# Fitting a minibinder to a plasmid stabilization protein

An arginine projects from a helix of the target, offering both a positive charge and a flat surface to lean on. It belongs to a mostly helical site on a plasmid stabilization protein from Alphaproteobacteria, approached here by a 91-residue minibinder. Every structure and every effect on binding below is a computer model's judgment, with nothing measured.

Target sequence: MNRIVRSALFKRQLLDITASYRERAGTAIALKFVDQIESSIGFIAATPLACAIYTQLEGKDFRKWGLKDFPVSVFFRLDESGTIILEALYAHRMDIGQRLPKDIE

Starting binder: MSKILFEQIEEKDDTEVVTFKFSESVTVLSDEEVKLIKSLIKGLFENDDEDSPSEVIIELGGKEHPIKVYYDAEEKKFYFDNSNFKKLYKQ

In silico complex, binder last:
């Protein structure tokens, strides 16, 4: 399995989206969401190249993995050392194409 | 229910400190809320044994509760001693 590093942005987004689900849908749904994030990180760590390339930014492949039951996707890259960098977590209603390049600058 | 919203990740004694803050009207947590906090700690920090926190802060009713958490660097897993969380219930 590859090593995992989380960006500060990813950590903030995990907390913010979880808080939103808890507020809107209750603690049980928020827990299911976080459990699916953990499962998704496990899948990404085991098979990062099976995740589709979403875009290329400055010559780097940014890959995407969507959660099973939530309209949220994990955005990550694989660096030269084989480390997986979890860069962002976006709900599908957001304009990800405009946000991702600015948020990772 | 209040949002799990305010988190401060600070470097203190070579560890990150995270705070889960609830609104002042929330003075106790349910089992599901404790499970959520445990899952969030895992989601934030598992697979990084060098930067894993040894303590998190739970703020209930305007009061801070430091809770010890344990990370096994070899297994890359958190261990949660339920006795450390007991003061968050039925206080």
């Amino acid at each position: 399995m590859n090593r995992i590093v989380r960006s500060a942005l990813f950590k903030r987004q995990l907390l913010d989206i979880t808080a939103s689900y808890r507020e809107r849908a209750g603690t049980a749904i928020a827990l299911k969401f976080v459990d699916q994030i953990e499962s998704s990180i496990g899948f990404i760590a085991a098979t990062p190249l099976a995740c589709a390339i979403y875009t290329q930014l400055e010559g780097k492949d940014f890959r995407k993995w969507g959660l099973k039951d939530f309209p949220v996707s994990v955005f990550f890259r694989l660096d030269e050392s084989g480390t997986i960098i979890l860069e962002a977590l976006y709900a599908h209603r957001m304009d990800i194409g405009q946000r991702l390049p600015k948020d990772i600058e | 229910m209040s949002k799990i919203l305010f988190e401060q990740i600070e470097e203190k004694d070579d560890t990150e400190v995270v705070t889960f803050k609830f609104s002042e009207s929330v003075t106790v947590l349910s089992d599901e809320e404790v499970k959520l906090i445990k899952s969030l700690i895992k989601g934030l920090f598992e697979n990084d044994d060098e930067d894993s926190p040894s303590e998190v802060i739970i703020e209930l009713g305007g009061k801070e509760h430091p809770i010890k958490v344990y990370y096994d660097a070899e297994e890359k897993k958190f261990y949660f001693d339920n006795s450390n969380f007991k003061k968050l219930y039925k206080q």

Each variant makes its swaps in the current lead, initially the starting binder, and replaces that lead only by scoring above it. Swaps always refer to binder positions.

## The binder's strands and first helix

What does p.Phe22Arg/p.Glu32Gln do? The binder's Phe22, on its second strand, lies against the target's Arg22, while Glu32, in its first helix, rests on target Thr27 and Ala28.

Prediction: The variant scores far below the lead. Gln32 keeps both contacts, but the binder's new arginine finds no lasting partner. Losing the ring is a likely cost, since aromatic faces suit arginine's flat, charged tip.

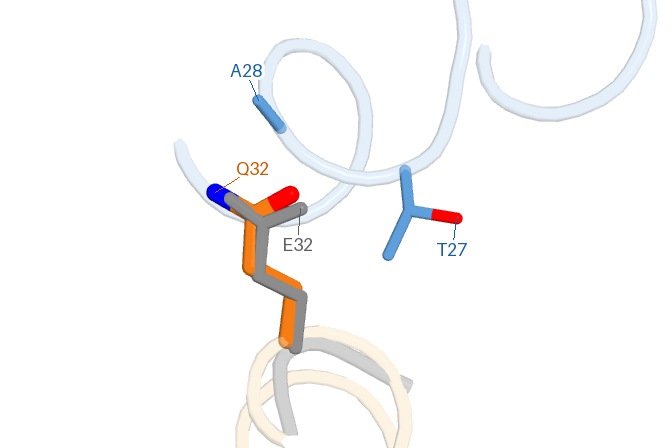
The swap p.Glu32Gln beside target Thr27 and Ala28, with the old side chain gray, the new one orange and target residues blue. In every panel, a dashed line is a polar contact in that particular model; some don't hold up in repeat predictions, and the text doesn't count them.

How does p.Glu7Ile/p.Gly43Ala fare? Glu7, on the binder's first strand, leans on target Leu15, and the helical Gly43 forms a backbone hydrogen bond with target Arg6.

Prediction: Predicted binding is improved, and this variant becomes the current lead. Both contacts persist, although binder Ile9 leaves target Lys11 and binder Glu46 nears the like-charged target Glu38. Isoleucine plausibly suits a leucine neighbor better than an acid does, and alanine favors helices more than glycine, but their contributions cannot be separated.

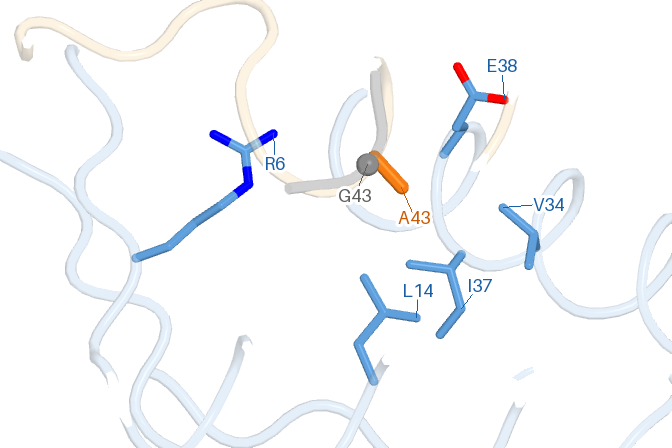
The swap p.Gly43Ala with target Arg6, Leu14, Val34, Ile37 and Glu38.

What happens with p.Leu5Trp/p.Glu33Tyr? Binder Leu5 touches target Arg22, while binder Glu33 forms a salt bridge with that arginine and rests on target Thr27.

Prediction: A large predicted loss follows. Both new rings lie against Arg22, and Tyr33 hydrogen-bonds to it, but the salt bridge is gone, as is the backbone hydrogen bond from binder Lys3. Added aromatic surface may be a poor substitute for an opposite charge.

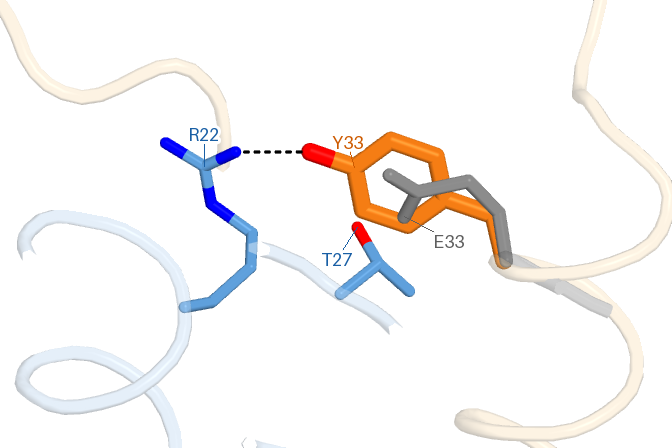
The swap p.Glu33Tyr with target Arg22 and Thr27.

Where does p.Ser39Thr/p.Phe45Met land? In the binder's helix, Ser39 sits against target Val34 and hydrogen-bonds to target Asp35, while Phe45 only grazes target Arg6 and Lys11.

Prediction: It comes out behind in the prediction. Thr39 touches target Leu31 and Val34 but loses the hydrogen bond, and Met45 just brushes Arg6. Threonine's extra methyl may turn its hydroxyl away, though removing the phenylalanine could also matter.

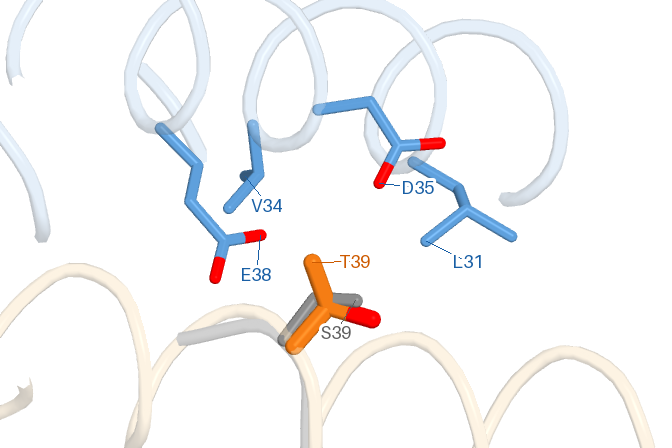
The swap p.Ser39Thr with target Leu31, Val34, Asp35 and Glu38.

What about p.Glu33Lys/p.Leu40Met? Binder Glu33 pairs with target Arg22 and touches Thr27, and binder Leu40 nestles among target Leu14, Leu15, Thr18 and Val34.

Prediction: Predicted binding is reduced. Met40 keeps the leucine's neighbors, whereas Lys33 puts a positive charge near Arg22. Trading attraction for repulsion is the likelier explanation.

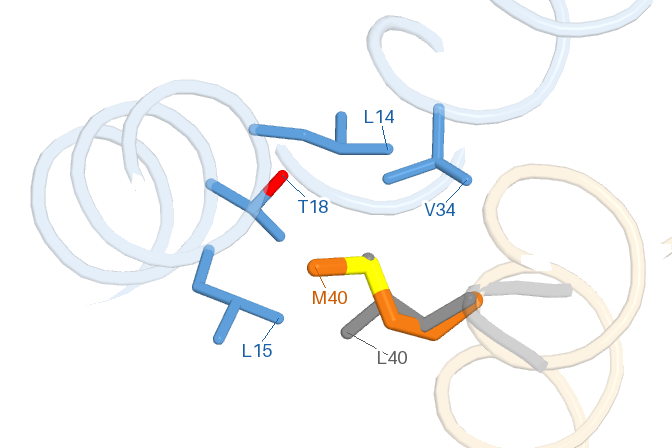
The swap p.Leu40Met with target Leu14, Leu15, Thr18 and Val34.

How does p.Phe22Leu/p.Glu33Gly compare? Both binder residues meet target Arg22, Phe22 through packing and Glu33 through charge.

Prediction: This pair scores below the lead. Binder Leu22 makes no persistent contact, Gly33 only skims target Thr27, and binder Leu40 loses target Leu14. The arginine is deprived of both ring and acid, which probably accounts for the drop.

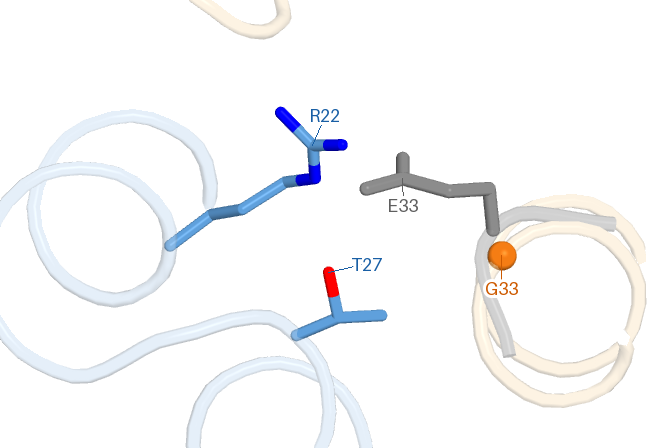
The swap p.Glu33Gly with target Arg22 and Thr27.

## The hydrophobic middle of the site

What is the effect of p.Ile7Thr/p.Leu44Phe? Binder Ile7 rests on target Leu15. Binder Leu44 lies against target Lys11, Leu14 and Leu15, with its backbone hydrogen-bonded to target Arg6.

Prediction: The variant falls far behind in the prediction. Thr7 hardly reaches Leu15, and binder Lys3 loses its backbone bond to target Arg22. Phe44 keeps all the leucine's partners, so the contacts explain the size of the loss only partly. The larger, rigid ring may fit awkwardly.

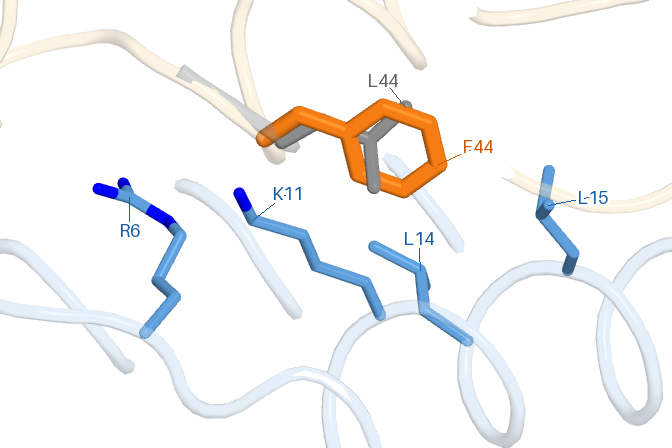
The swap p.Leu44Phe with target Arg6, Lys11, Leu14 and Leu15.

What follows from p.Leu36Ile/p.Lys42Leu? In the binder's helix, Leu36 fits among target Thr27, Ala30, Leu31 and Val34, and Lys42 lies along target Glu38.

Prediction: Predicted binding is sharply reduced. Of those partners, Ile36 retains only Ala30 and Leu31, while Leu42 scarcely meets target Arg6 and Glu38. Binder Glu32 and Glu33 also lose packing contacts. Isoleucine branches closer to the backbone and may fill the space less well, and Leu42 offers Glu38 no opposite charge.

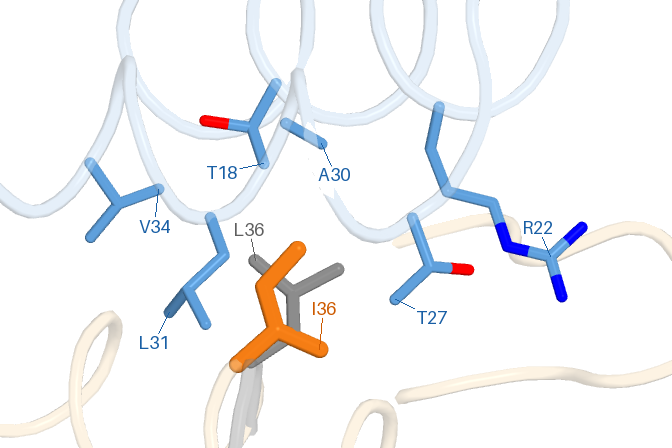
The swap p.Leu36Ile with target Thr18, Arg22, Thr27, Ala30, Leu31 and Val34.

How is p.Leu36Asp/p.Phe45Ile received? Binder Leu36 occupies the patch formed by target Thr27, Ala30, Leu31 and Val34, and binder Phe45 lightly touches target Arg6 and Lys11.

Prediction: The predicted loss is large, and the complex is too uncertain for its contacts to be read. A plausible cause is the cost of pulling a charged aspartate out of water into largely nonpolar surroundings, though Ile45 may contribute.

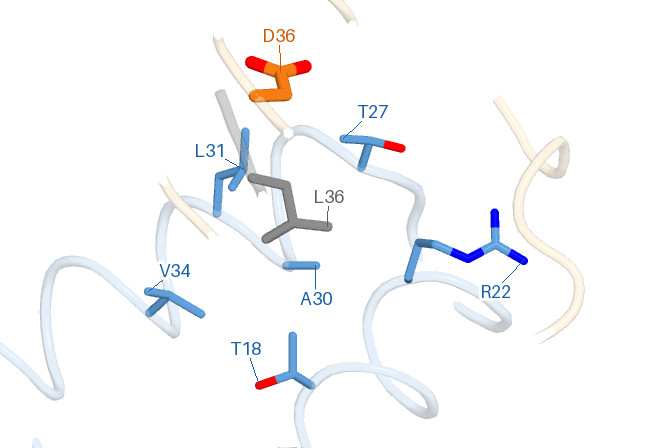
The swap p.Leu36Asp with target Thr18, Arg22, Thr27, Ala30, Leu31 and Val34.

What does p.Phe22Leu/p.Leu36Val bring? The binder's Phe22 leans on target Arg22, and its Leu36 spans target Thr27, Ala30, Leu31 and Val34.

Prediction: It scores well below the lead, by a wide margin. Binder Leu22 again lacks a stable contact, Val36 reaches only Leu31, and binder Lys3 and Leu5 lose their hold on Arg22. Valine is probably too short for the patch, although the missing ring may share the blame.

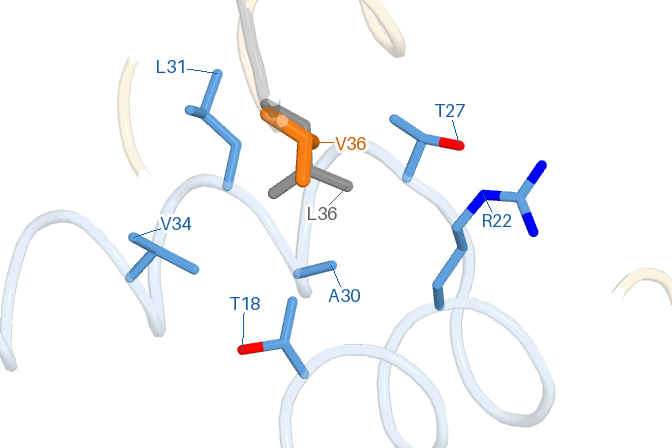
The swap p.Leu36Val with target Thr18, Arg22, Thr27, Ala30, Leu31 and Val34.

How does p.Ile7Ala/p.Leu44Met turn out? Binder Ile7 and Leu44 both touch target Leu15, and Leu44 also meets target Lys11, Leu14 and, through its backbone, Arg6.

Prediction: The result is a predicted loss. Ala7 still touches Leu15, but Met44 gives up Leu14, and binder Ser39 loses its hydrogen bond to target Asp35. A smaller side chain at 7 and a more flexible one at 44 may leave this region less snug.

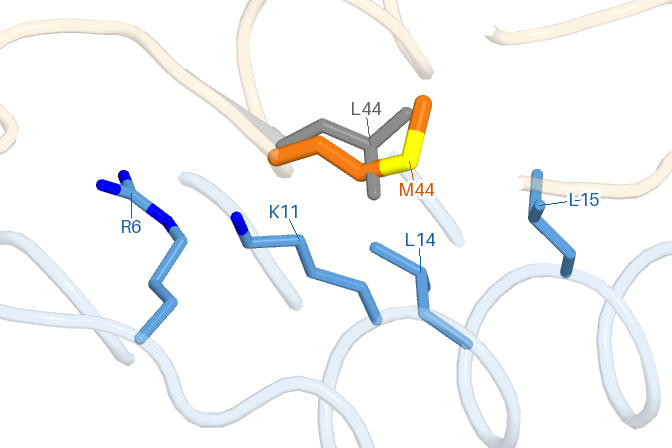
The swap p.Leu44Met with target Arg6, Lys11, Leu14 and Leu15.

## The rim and the binder's loops

What comes of p.Glu32Leu/p.Asp49Pro? Binder Glu32 rests on target Thr27 and Ala28, while Asp49, in a binder loop, lies against target Arg3 and forms a salt bridge with it.

Prediction: Predicted binding is reduced. Leu32 keeps the same partners, but Pro49 has no lasting contact, and the neighboring binder Asp48 loses its salt bridge to target Arg6. Disrupting the loop's charge pairs seems the likelier cause.

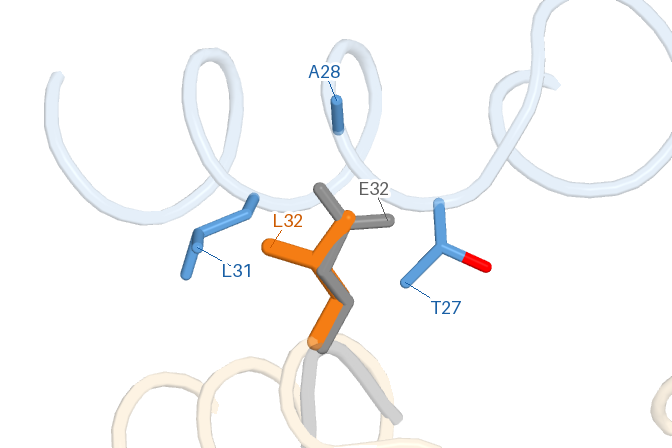
The swap p.Glu32Leu with target Thr27, Ala28 and Leu31.

And p.Ile4Leu/p.Glu32Leu? The binder's Ile4, in its opening loop, only brushes target Arg22, and its Glu32 sits on target Thr27 and Ala28.

Prediction: The variant comes out ahead in the prediction and becomes the current lead. Both leucines keep their predecessors' contacts, but the start of the binder chain shifts. Met1 now lies on target Arg22 and Gly26, and Ser2 makes a backbone hydrogen bond to Arg22, while Lys3 and Leu5 let go of it. Leucine may suit the uncharged Thr27 and Ala28 better than glutamate, or the rearrangement may drive the gain. Neither swap is tested alone.

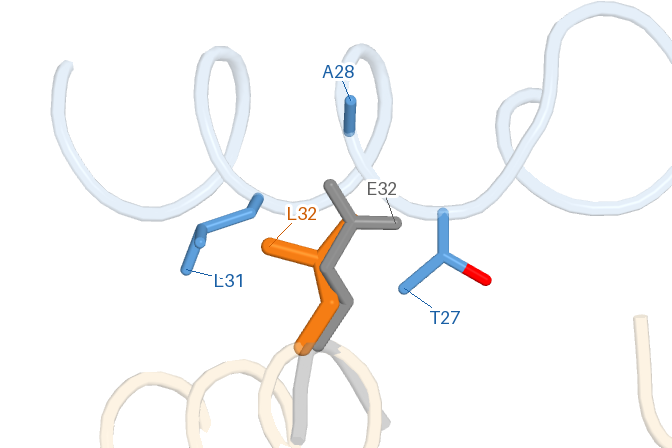
The swap p.Glu32Leu with target Thr27, Ala28 and Leu31.

How does p.Asp49Pro/p.Tyr70Leu perform? Binder Asp49 packs and pairs its charge with target Arg3, and shares a backbone hydrogen bond with target Ile4. Tyr70, on the binder's fifth strand, has no regular contact with the target.

Prediction: This variant scores below the lead. Neither new residue holds on to the target, though binder Asp51 gains a salt bridge with target Lys11. Proline has neither a charge nor a backbone NH and restricts the loop's shape, which could explain both losses involving it. An effect of Leu70 on the fold remains possible.

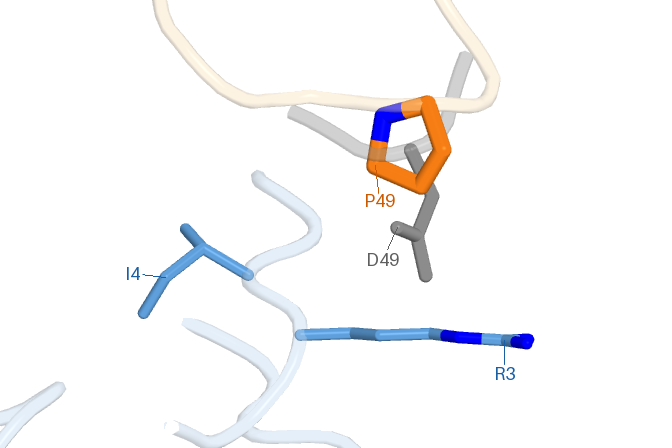
The swap p.Asp49Pro with target Arg3 and Ile4.

What changes with p.Met1Leu/p.Glu33Gln? Binder Met1 lies on target Arg22 and Gly26, and binder Glu33 forms a salt bridge with Arg22.

Prediction: It falls behind in the prediction. Leu1 drifts from the target, and Gln33 merely grazes Arg22 and Thr27. New contacts from binder Asp48, Glu50 and Asp51 evidently do not compensate. Glutamine has nearly glutamate's shape, so the missing charge is a suspect, alongside the lost methionine contacts.

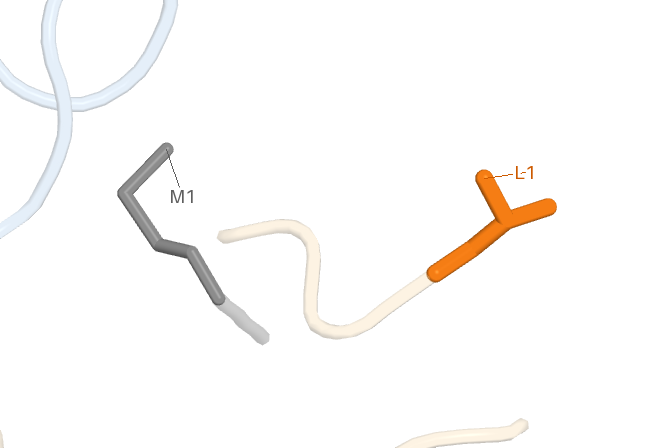
The swap p.Met1Leu, with the old binder overlaid on the new pose and no target residue near enough to draw.

Where does p.Glu16Arg/p.Phe45Met stand? Glu16, on the binder's second strand, forms a salt bridge with target Lys11, and binder Phe45 just touches target Arg6 and Lys11.

Prediction: A large predicted loss results. Arg16 finds no stable partner, and Met45 only skims Arg6. Reversing the charge opposite Lys11 probably hurts, but Met45 also appears in an earlier losing variant and may share responsibility.

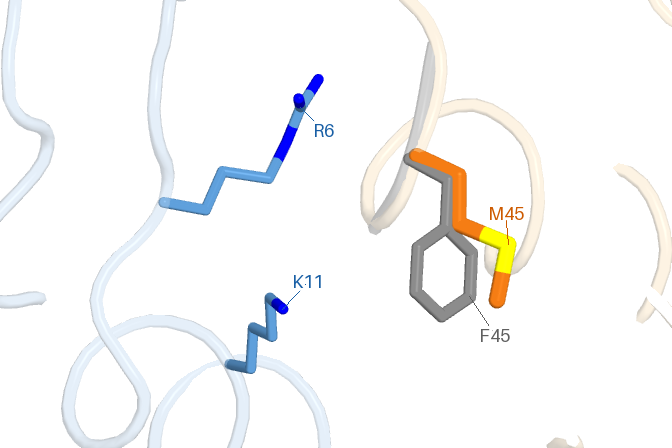
The swap p.Phe45Met with target Arg6 and Lys11.

## What the target asks of a binder

The best design carries p.Ile4Leu/p.Glu7Ile/p.Glu32Leu/p.Gly43Ala. It scores far above the starting binder, and its interface is modelled with confidence.

Final binder: MSKLLFIQIEEKDDTEVVTFKFSESVTVLSDLEVKLIKSLIKALFENDDEDSPSEVIIELGGKEHPIKVYYDAEEKKFYFDNSNFKKLYKQ

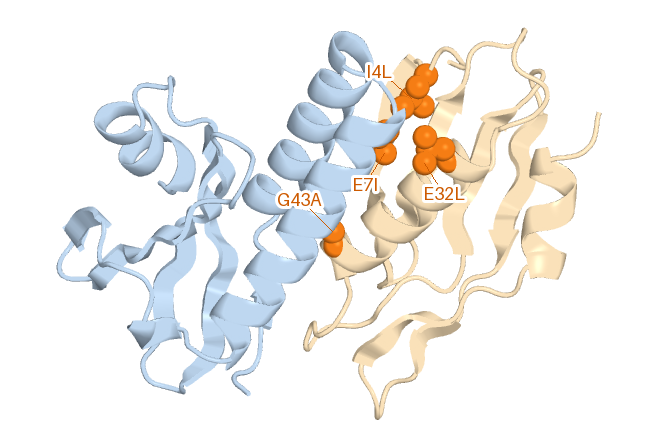
The final complex, with the target pale blue, the binder pale orange and side chains that differ from the start as orange spheres.

Because the swaps come in pairs, preferences at single positions are inferences. The predictions favor a binder helix that presents leucines at 36, 40 and 44 to the target's nonpolar stretch around Leu14, Leu15, Ala30, Leu31 and Val34. The best design supplements these with Ile7 against target Leu15, Leu32 against target Thr27 and Ala28, and a small, helix-friendly Ala43.

Around that core, they favor complementary charges: binder Glu33 for target Arg22, Glu16 for Lys11, Asp48 for Arg6, Asp49 for Arg3, and Lys42 for Glu38. They also favor keeping the binder's aromatic Phe22 and its Ser39, whose hydroxyl can pair with target Asp35.

The changes to avoid, as predicted, are shorter, charged or beta-branched residues at binder position 36, a bulky ring at 44, proline at 49, and any swap that neutralizes or reverses the acids facing the target's arginines and Lys11.